Client: The target is the bacterial bifunctional deaminase-reductase C-terminal domain-containing protein from Bacteroidota.

Target sequence: MGKVFLSITMSLDGFTAGQAITQENPLGLNGQLLHKWLFANKQKEDEEIASDMFKNCGAVILGSRTYITAIDGVWKSQSPFPVPALILSSKKMNVIKGFTVVNDGIKTALSQARSIAKKKDILVMGGASVAQQFLQADLLDEIHIHIAPILLGSGTRLFEKENNKINELTKIKVIETPGATHLFLKPGNR

Starting minibinder: MKEEEIRKEIREIFKKHGKENTSLFKSLMSTSLPNLRFYLFIFFSGENRKIVKEVVDVFSKYS

Computed backbone of the complex, before any changes:
């Protein structure tokens, strides 16, 4: 059975998007700067990390806000992802080919993703709400955080204080590039 | 040769918007075609939103 892993970029001060997320600006104010490691001053290691996200991936799980702001009305006949994607949503939605809406929570979404992916990995993407739900439910085998060297000051926090339990993580590896510090982590001893 | 045609159309779109010499364009064109769709998904909106929509439409022509 493949790994369930989160891969997400955040600012040094913990934001995964800027303020005022809209369909016209899916990453919010100044949020475009978060992903400079993929499009400006990109090193070989940055490209390999991005390519490796899908190398053994059989399914993607993402949030409905991400679909609505970044995919809906922009992508018409093709998904941006090379594998099927599941959208975690409390509401029914119309979606393009390549997506399936899951209304019954993250465990149902994970079960369906495993059926699709078979022995391959499952990539959990943003937004912050989906990431937080998987973290809080202890459903992640690995946590990949790409820290951009930027202070956004405001926006959507990746980690919220509403669950203040201390959670130790084991460091698998760290890869440093000019555009990001890539942290590869797993849950500690459980 | 679908990839060469797609890349040619993408270059023309960026040229039309005066963005052919940007770091964004260079990064996109140095990326494998499968990853290019993912990069466009995470690509910034705002001033580049129109370009992204036009490039996404290119993939519809060749799908």
């Amino acid at each position: 059975m493949g790994k369930v892993f989160l891969s997400i970029t955040m600012s040094l001060d913990g934001f995964t998007a800027g303020q005022a997320i809209t369909q016209e600006n899916p990453l919010g104010l100044n949020g475009q700067l978060l992903h400079k490691w993929l499009f400006a001053n990109k090193q070989k290691e940055d490209e390999e990390i991005a390519s490796d996200m899908f190398k053994n991936c059989g399914a993607v799980i993402l949030g409905s806000r991400t679909y609505i702001t970044a995919i809906d009305g922009v992508w018409k006949s093709q998904s941006p992802f090379p594998v099927p994607a599941l959208i975690l949503s409390s509401k029914k939605m119309n979606v393009i080919k390549g997506f399936t809406v899951v209304n019954d929570g993250i465990k149902t979404a994970l079960s369906q993703a495993r059926s699709i992916a078979k022995k391959k990995d499952i990539l959990v993407m943003g937004g912050a709400s989906v990431a937080q739900q998987f973290l809080q439910a202890d459903l992640l085998d690995e946590i990949h955080i790409h820290i951009a060297p930027i202070l956004l000051g405001s926006g959507t926090r990746l980690f919220e204080k509403e669950n203040n339990k201390i959670n130790e993580l084991t460091k698998i590896k760290v890869i440093e590039t000019p555009g990001a510090t890539h942290l590869f982590l797993k849950p500690g001893n459980r | 040769m679908k990839e060469e045609e797609i890349r040619k159309e993408i270059r023309e779109i960026f040229k039309k918007h005066g963005k052919e010499n940007t770091s964004l364009f260079k990064s996109l064109m140095s990326t494998s075609l499968p990853n290019l769709r993912f990069y466009l998904f995470i690509f910034f909106s705002g001033e580049n939103r129109k370009i992204v929509k036009e490039v996404v439409d290119v993939f519809s022509k060749y799908s």

Consultant: Every structure and binding outcome here comes from prediction, not measurement.

Client: What does Phe38Asp do in the binder's third helix?

Consultant: It is predicted to impair binding severely. In the starting design, binder Phe38 nestles against target Met53, Phe54, Phe81 and Met125, and its backbone hydrogen-bonds to that of target Pro80. The variant cannot be placed reliably, probably because a short, charged side chain suits that greasy pocket poorly. The start remains the running best.

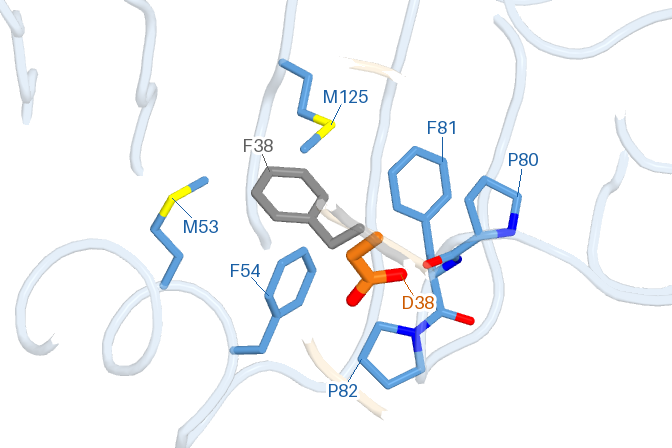
Phe38Asp overlaid on the earlier pose, with the old side chain gray, the new one orange and target residues, including Met53, Phe54, Phe81 and Met125, blue. Throughout, dashed lines are the polar contacts of just the one model drawn; the text follows the consensus of the predictions, so the two can differ.

Client: How about Ile42Gln/Val56Lys, in the third and fourth helices?

Consultant: That variant comes out far behind in the prediction. Binder Ile42 normally rests on target His35, and binder Val56 on target Val74 and Trp75. With both made polar, no dependable binding arrangement emerges. Lost hydrophobic packing is a plausible cause, but either replacement could be responsible.

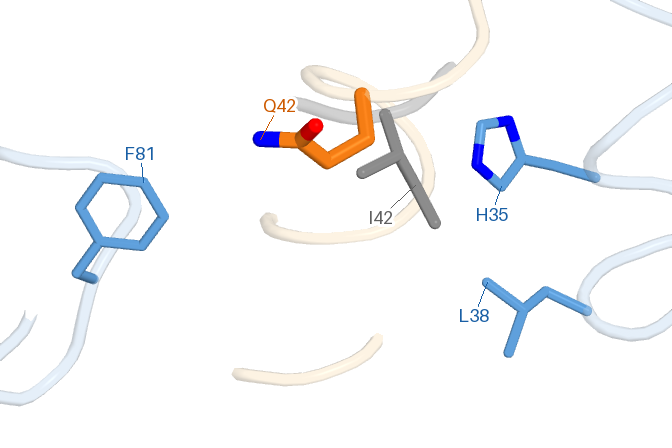
Ile42Gln superimposed on the earlier pose, near target His35, Leu38 and Phe81.

Client: And Phe43Ala/Ser60Glu, in those same helices?

Consultant: This pair is expected to enhance affinity and becomes the running best. Binder Phe43 has no consistent partner, whereas the smaller alanine sits against target Phe39. Binder Glu60 keeps serine's hydrogen bond to target Ser77, and also lies along target Lys76 and Ser77, bonding to their backbone. Its longer reach may help, though the two replacements' contributions cannot be separated.

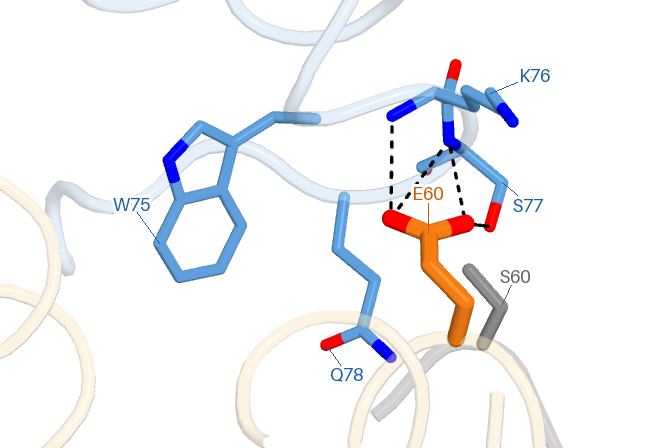
Ser60Glu beside target Trp75, Lys76, Ser77 and Gln78.

Client: Building on that, what about Ser27Tyr/Leu40Val?

Consultant: It underperforms badly in silico. Ser27, in the binder's second helix, touches target Phe39 and hydrogen-bonds to target Lys42 and the Leu38 backbone, while binder Leu40 leans on target Trp75. The variant has no convincing docked position. Tyrosine may be too bulky, valine too short, or both.

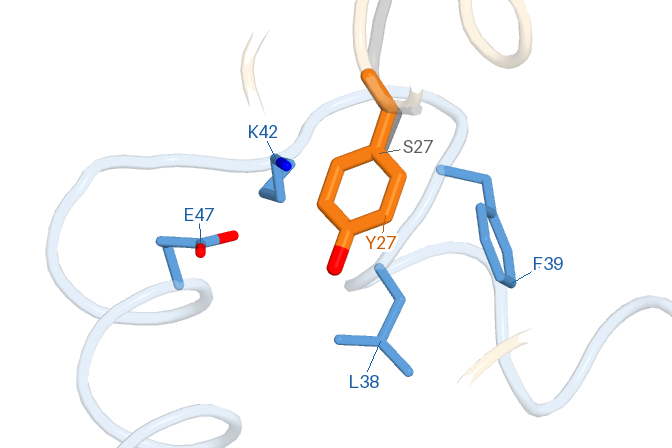
Ser27Tyr overlaid on the earlier pose, with target Leu38, Phe39, Lys42 and Glu47.

Client: What happens with Leu40Trp alone?

Consultant: It is predicted to be strongly deleterious. The larger ring only grazes target Trp75, which leucine packs against. Binder Phe44 gains contact with target Pro26, but hydrogen bonds from binder Ser30 and Phe38 to target Lys42 and Pro80, respectively, disappear. The extra bulk seems to unsettle the surrounding interface.

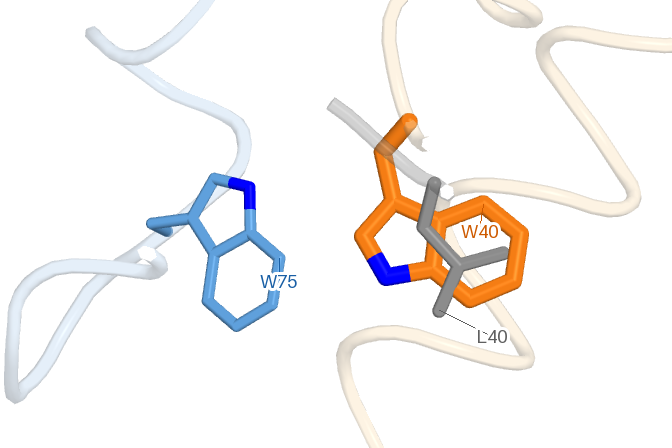
Leu40Trp next to target Trp75.

Client: How does Arg37Gln/Phe44Ile fare, in the third helix and the loop after it?

Consultant: It is predicted to be roughly neutral, so the running best stays. Binder Arg37 lies against target Trp75 and Pro80 and hydrogen-bonds to Gln78 and the Ser79 backbone, while binder Phe44 covers target Ala70 and Val74. The variant docks differently, with glutamine on target Phe39 and isoleucine on target Leu38 and Ala50. The tie therefore says little about whether the original contacts are dispensable.

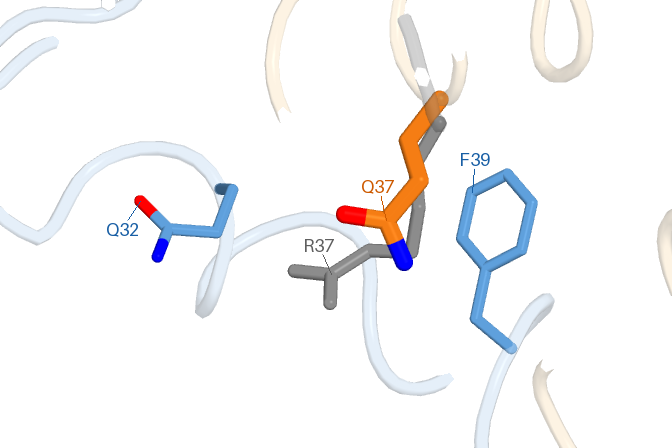
Arg37Gln near target Gln32 and Phe39, with the earlier binder overlaid on the new pose.

Client: What about Ser27Val/Phe38Tyr?

Consultant: This is expected to reduce affinity sharply. Binder Val27 still touches target Phe39 but lacks serine's hydrogen bonds. Binder Tyr38 keeps phenylalanine's pocket partners but loses the backbone bond to target Pro80. Binder Ser30 and Asn35 also lose hydrogen bonds. Removing a hydroxyl from a polar site could be costly, as could adding one to a nonpolar pocket.

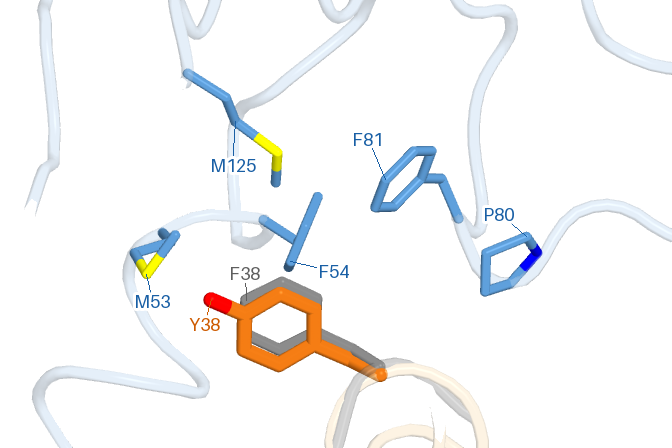
Phe38Tyr among target Met53, Phe54, Pro80, Phe81 and Met125.

Client: And Phe38Leu/Val56Phe, which keeps both positions hydrophobic?

Consultant: It comes out behind in the prediction. Binder Leu38 touches target Phe54, Pro80 and Phe81 but misses Met53 and Met125. Binder Phe56 keeps target Val74 and loses Trp75, as does binder Arg37 its hold on that tryptophan. Shape appears to matter beyond hydrophobicity, although neither replacement is isolated.

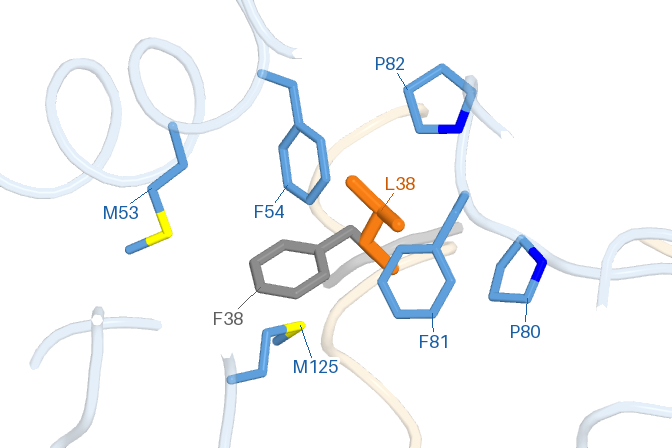
Phe38Leu with target Met53, Phe54, Pro80, Phe81 and Met125.

Client: What does Tyr39Glu/Leu40Phe do within the third helix?

Consultant: It is predicted to impair binding greatly. Binder Tyr39 fits against target Leu38, Phe39 and Ala50 and hydrogen-bonds to Glu47. Glutamate trades all that for a salt bridge to target Lys42. Binder Phe40, unlike leucine, makes no lasting contact with target Trp75. The new charge pair apparently cannot repay the lost packing.

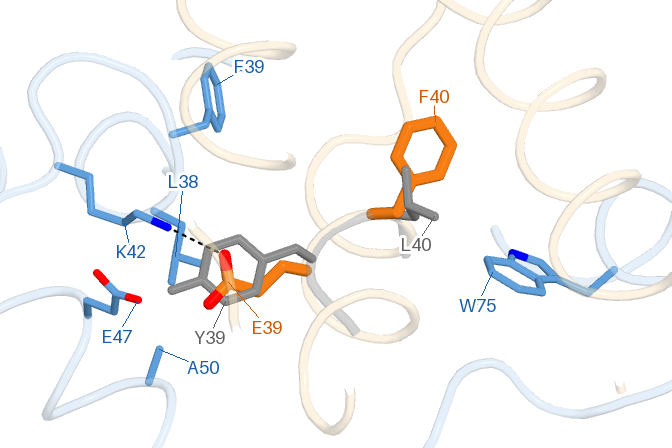
Tyr39Glu/Leu40Phe with target Leu38, Phe39, Lys42, Glu47, Ala50 and Trp75.

Client: How does Ile42Leu compare with the running best?

Consultant: It underperforms in silico by a wide margin. Leucine retains target His35 and Phe39 but gives up Leu38. Despite some new contacts elsewhere, binder Arg37 and Leu40 both come away from target Trp75, and binder Phe38 loses its backbone bond. In this sequence, moving the side chain's branch point may shift how the whole helix sits.

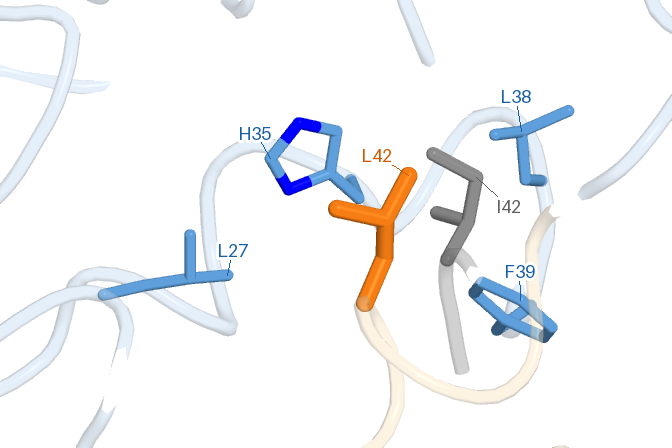
Ile42Leu near target Leu27, His35, Leu38 and Phe39.

Client: What about Val56His?

Consultant: The replacement is predicted to be highly deleterious. Valine lies against target Val74 and Trp75, and with histidine the binder finds no reliable placement. As the only change, it suggests that this patch prefers a compact, nonpolar side chain to a polar ring.

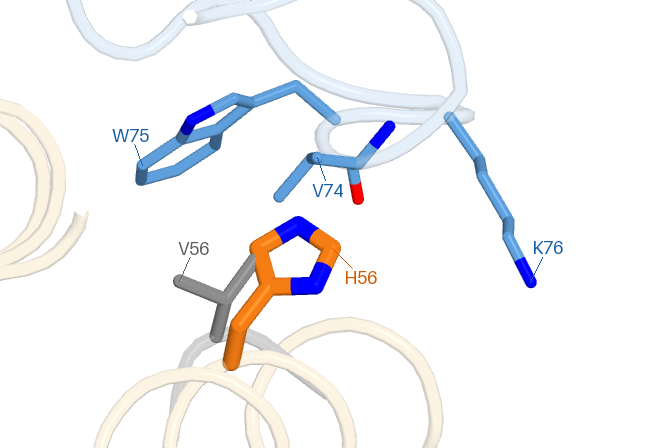
Val56His beside target Val74, Trp75 and Lys76.

Client: And Phe44Leu/Lys53Glu, in the loop and fourth helix?

Consultant: This variant outperforms the running best in silico and takes its place. Binder Leu44 keeps target Ala70 and Val74 and adds Trp75. Binder Lys53 sits near the similarly charged target Lys76, whereas glutamate removes that pairing and rests on target Val74. Relief of repulsion, a closer loop fit or both may outweigh the losses, which include binder Phe38's backbone bond.

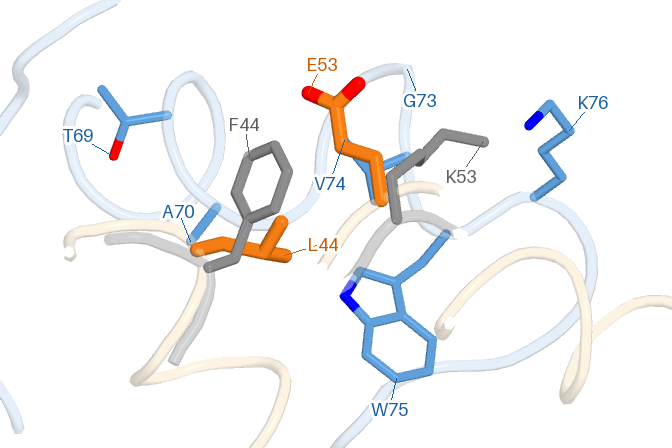
Phe44Leu/Lys53Glu with target Ala70, Val74, Trp75 and Lys76.

Client: From there, what does Ser32His/Leu44His do in the binder's loops?

Consultant: It is expected to reduce affinity. Binder position 32 only brushes target Glu47 with either side chain. Binder His44 holds on to target Val74 but loses Ala70 and Trp75. Poorer nonpolar packing at position 44 is the more visible explanation, though an effect from position 32 cannot be excluded.

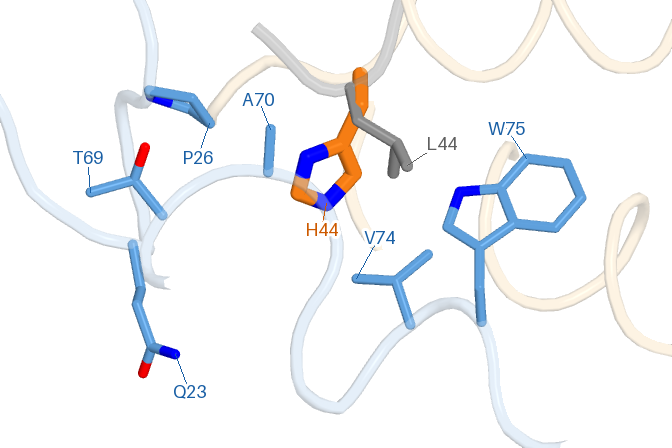
Leu44His near target Pro26, Ala70, Val74 and Trp75.

Client: How about Ser32Asn/Glu60Tyr?

Consultant: In the prediction it comes out far behind. No trustworthy complex forms, so only the old contacts offer clues. Binder Ser32 hardly engages the target, while binder Glu60 hydrogen-bonds to the target's Lys76 and Ser77 loop. Tyrosine probably cannot reproduce a carboxylate's bonding there, but asparagine may also disturb the binder's own loop.

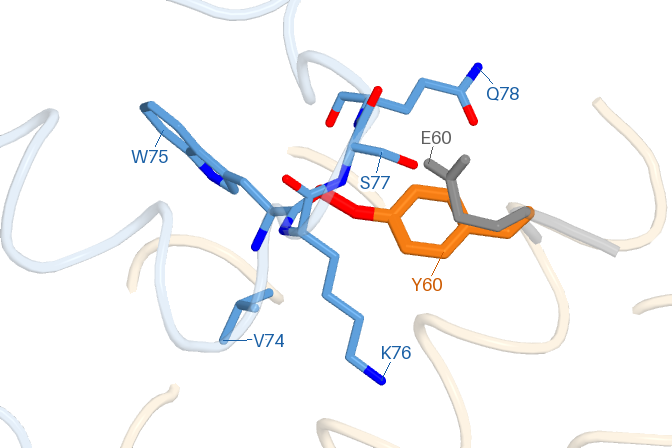
Glu60Tyr beside target Trp75, Lys76, Ser77 and Gln78.

Client: What is the outcome for Phe38Val/Asp57Ala?

Consultant: It is predicted to impair binding. Of phenylalanine's pocket partners, binder Val38 reaches only target Phe54. In the fourth helix, alanine removes binder Asp57's salt bridge to target Lys76 and offers no contact in return. An underfilled pocket and the missing charge pair could both contribute, despite hydrogen bonds gained elsewhere.

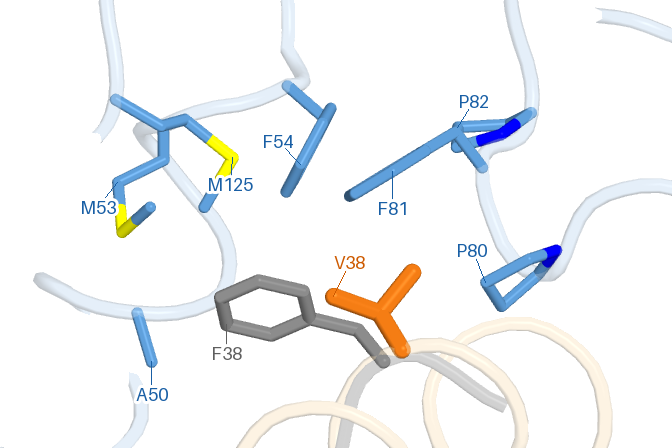
Phe38Val among target Met53, Phe54, Phe81 and Met125.

Client: What does Ile42Leu do now that the binder carries Leu44 and Glu53?

Consultant: Here it is predicted to improve binding, and it is kept. Leucine again touches target His35 and Phe39 and loses Leu38, but now its backbone also hydrogen-bonds to His35. Binder Thr31 switches its hydrogen bond from target Lys42 to Glu47, and binder Asn35 and Tyr39 regain bonds to target Ser51 and Glu47, respectively. Some packing by binder Phe41 and Leu44 is lost, yet binder Arg37 and Leu40 stay on target Trp75 this time. The reversal suggests that Phe44Leu/Lys53Glu changes how the interface accommodates leucine.

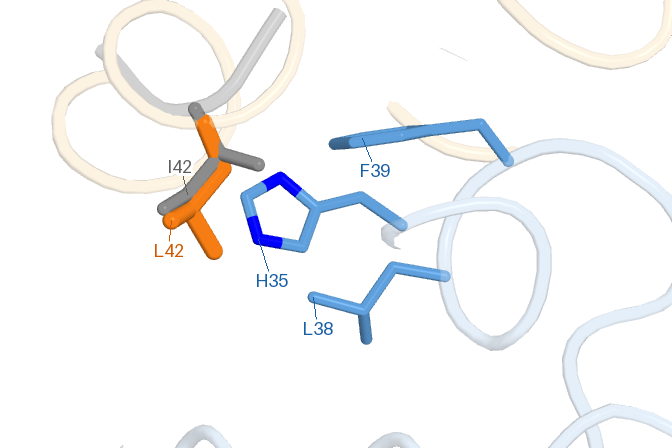
Ile42Leu with target His35, Leu38 and Phe39.

Client: Which design ranks highest overall?

Consultant: The one carrying Ile42Leu/Phe43Ala/Phe44Leu/Lys53Glu/Ser60Glu. It comes out far ahead of the start in the prediction, with a confidently modelled interface.

Its sequence is: MKEEEIRKEIREIFKKHGKENTSLFKSLMSTSLPNLRFYLFLALSGENRKIVEEVVDVFEKYS

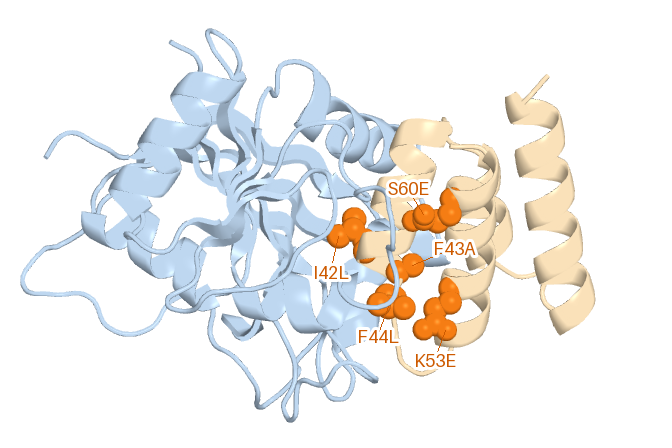
The final complex, with the target pale blue, the binder pale orange and side chains that differ from the start shown as orange spheres.

Client: So what does this target want from a binder?

Consultant: The predictions favor a closely fitted hydrophobic core on the binder's third helix. Binder Phe38 fills the target pocket of Met53, Phe54, Phe81 and Met125, and every variant replacing it falls behind. Binder Tyr39 combines packing with a hydrogen bond, and binder Phe41, never varied, covers target Thr66, Ala70, Ile71, Pro80 and Phe81. Around target Ala70, Val74 and Trp75, the preference is for moderately sized aliphatic side chains: leucine at binder positions 40 and 44, and valine at 56.

At the edges, they favor a small hydrogen-bonding serine at binder position 27 and an acidic fourth helix, with binder Glu53, Asp57 and Glu60 facing the target loop around Lys76. Support for binder Ala43 with Glu60, and Leu44 with Glu53, comes from paired replacements.

They argue against charge or a smaller side chain at binder position 38, larger rings at 40, and polar or bulky residues at 56. At binder position 42, the choice between isoleucine and leucine depends on the rest of the sequence, so even a conservative replacement deserves another look once other positions change.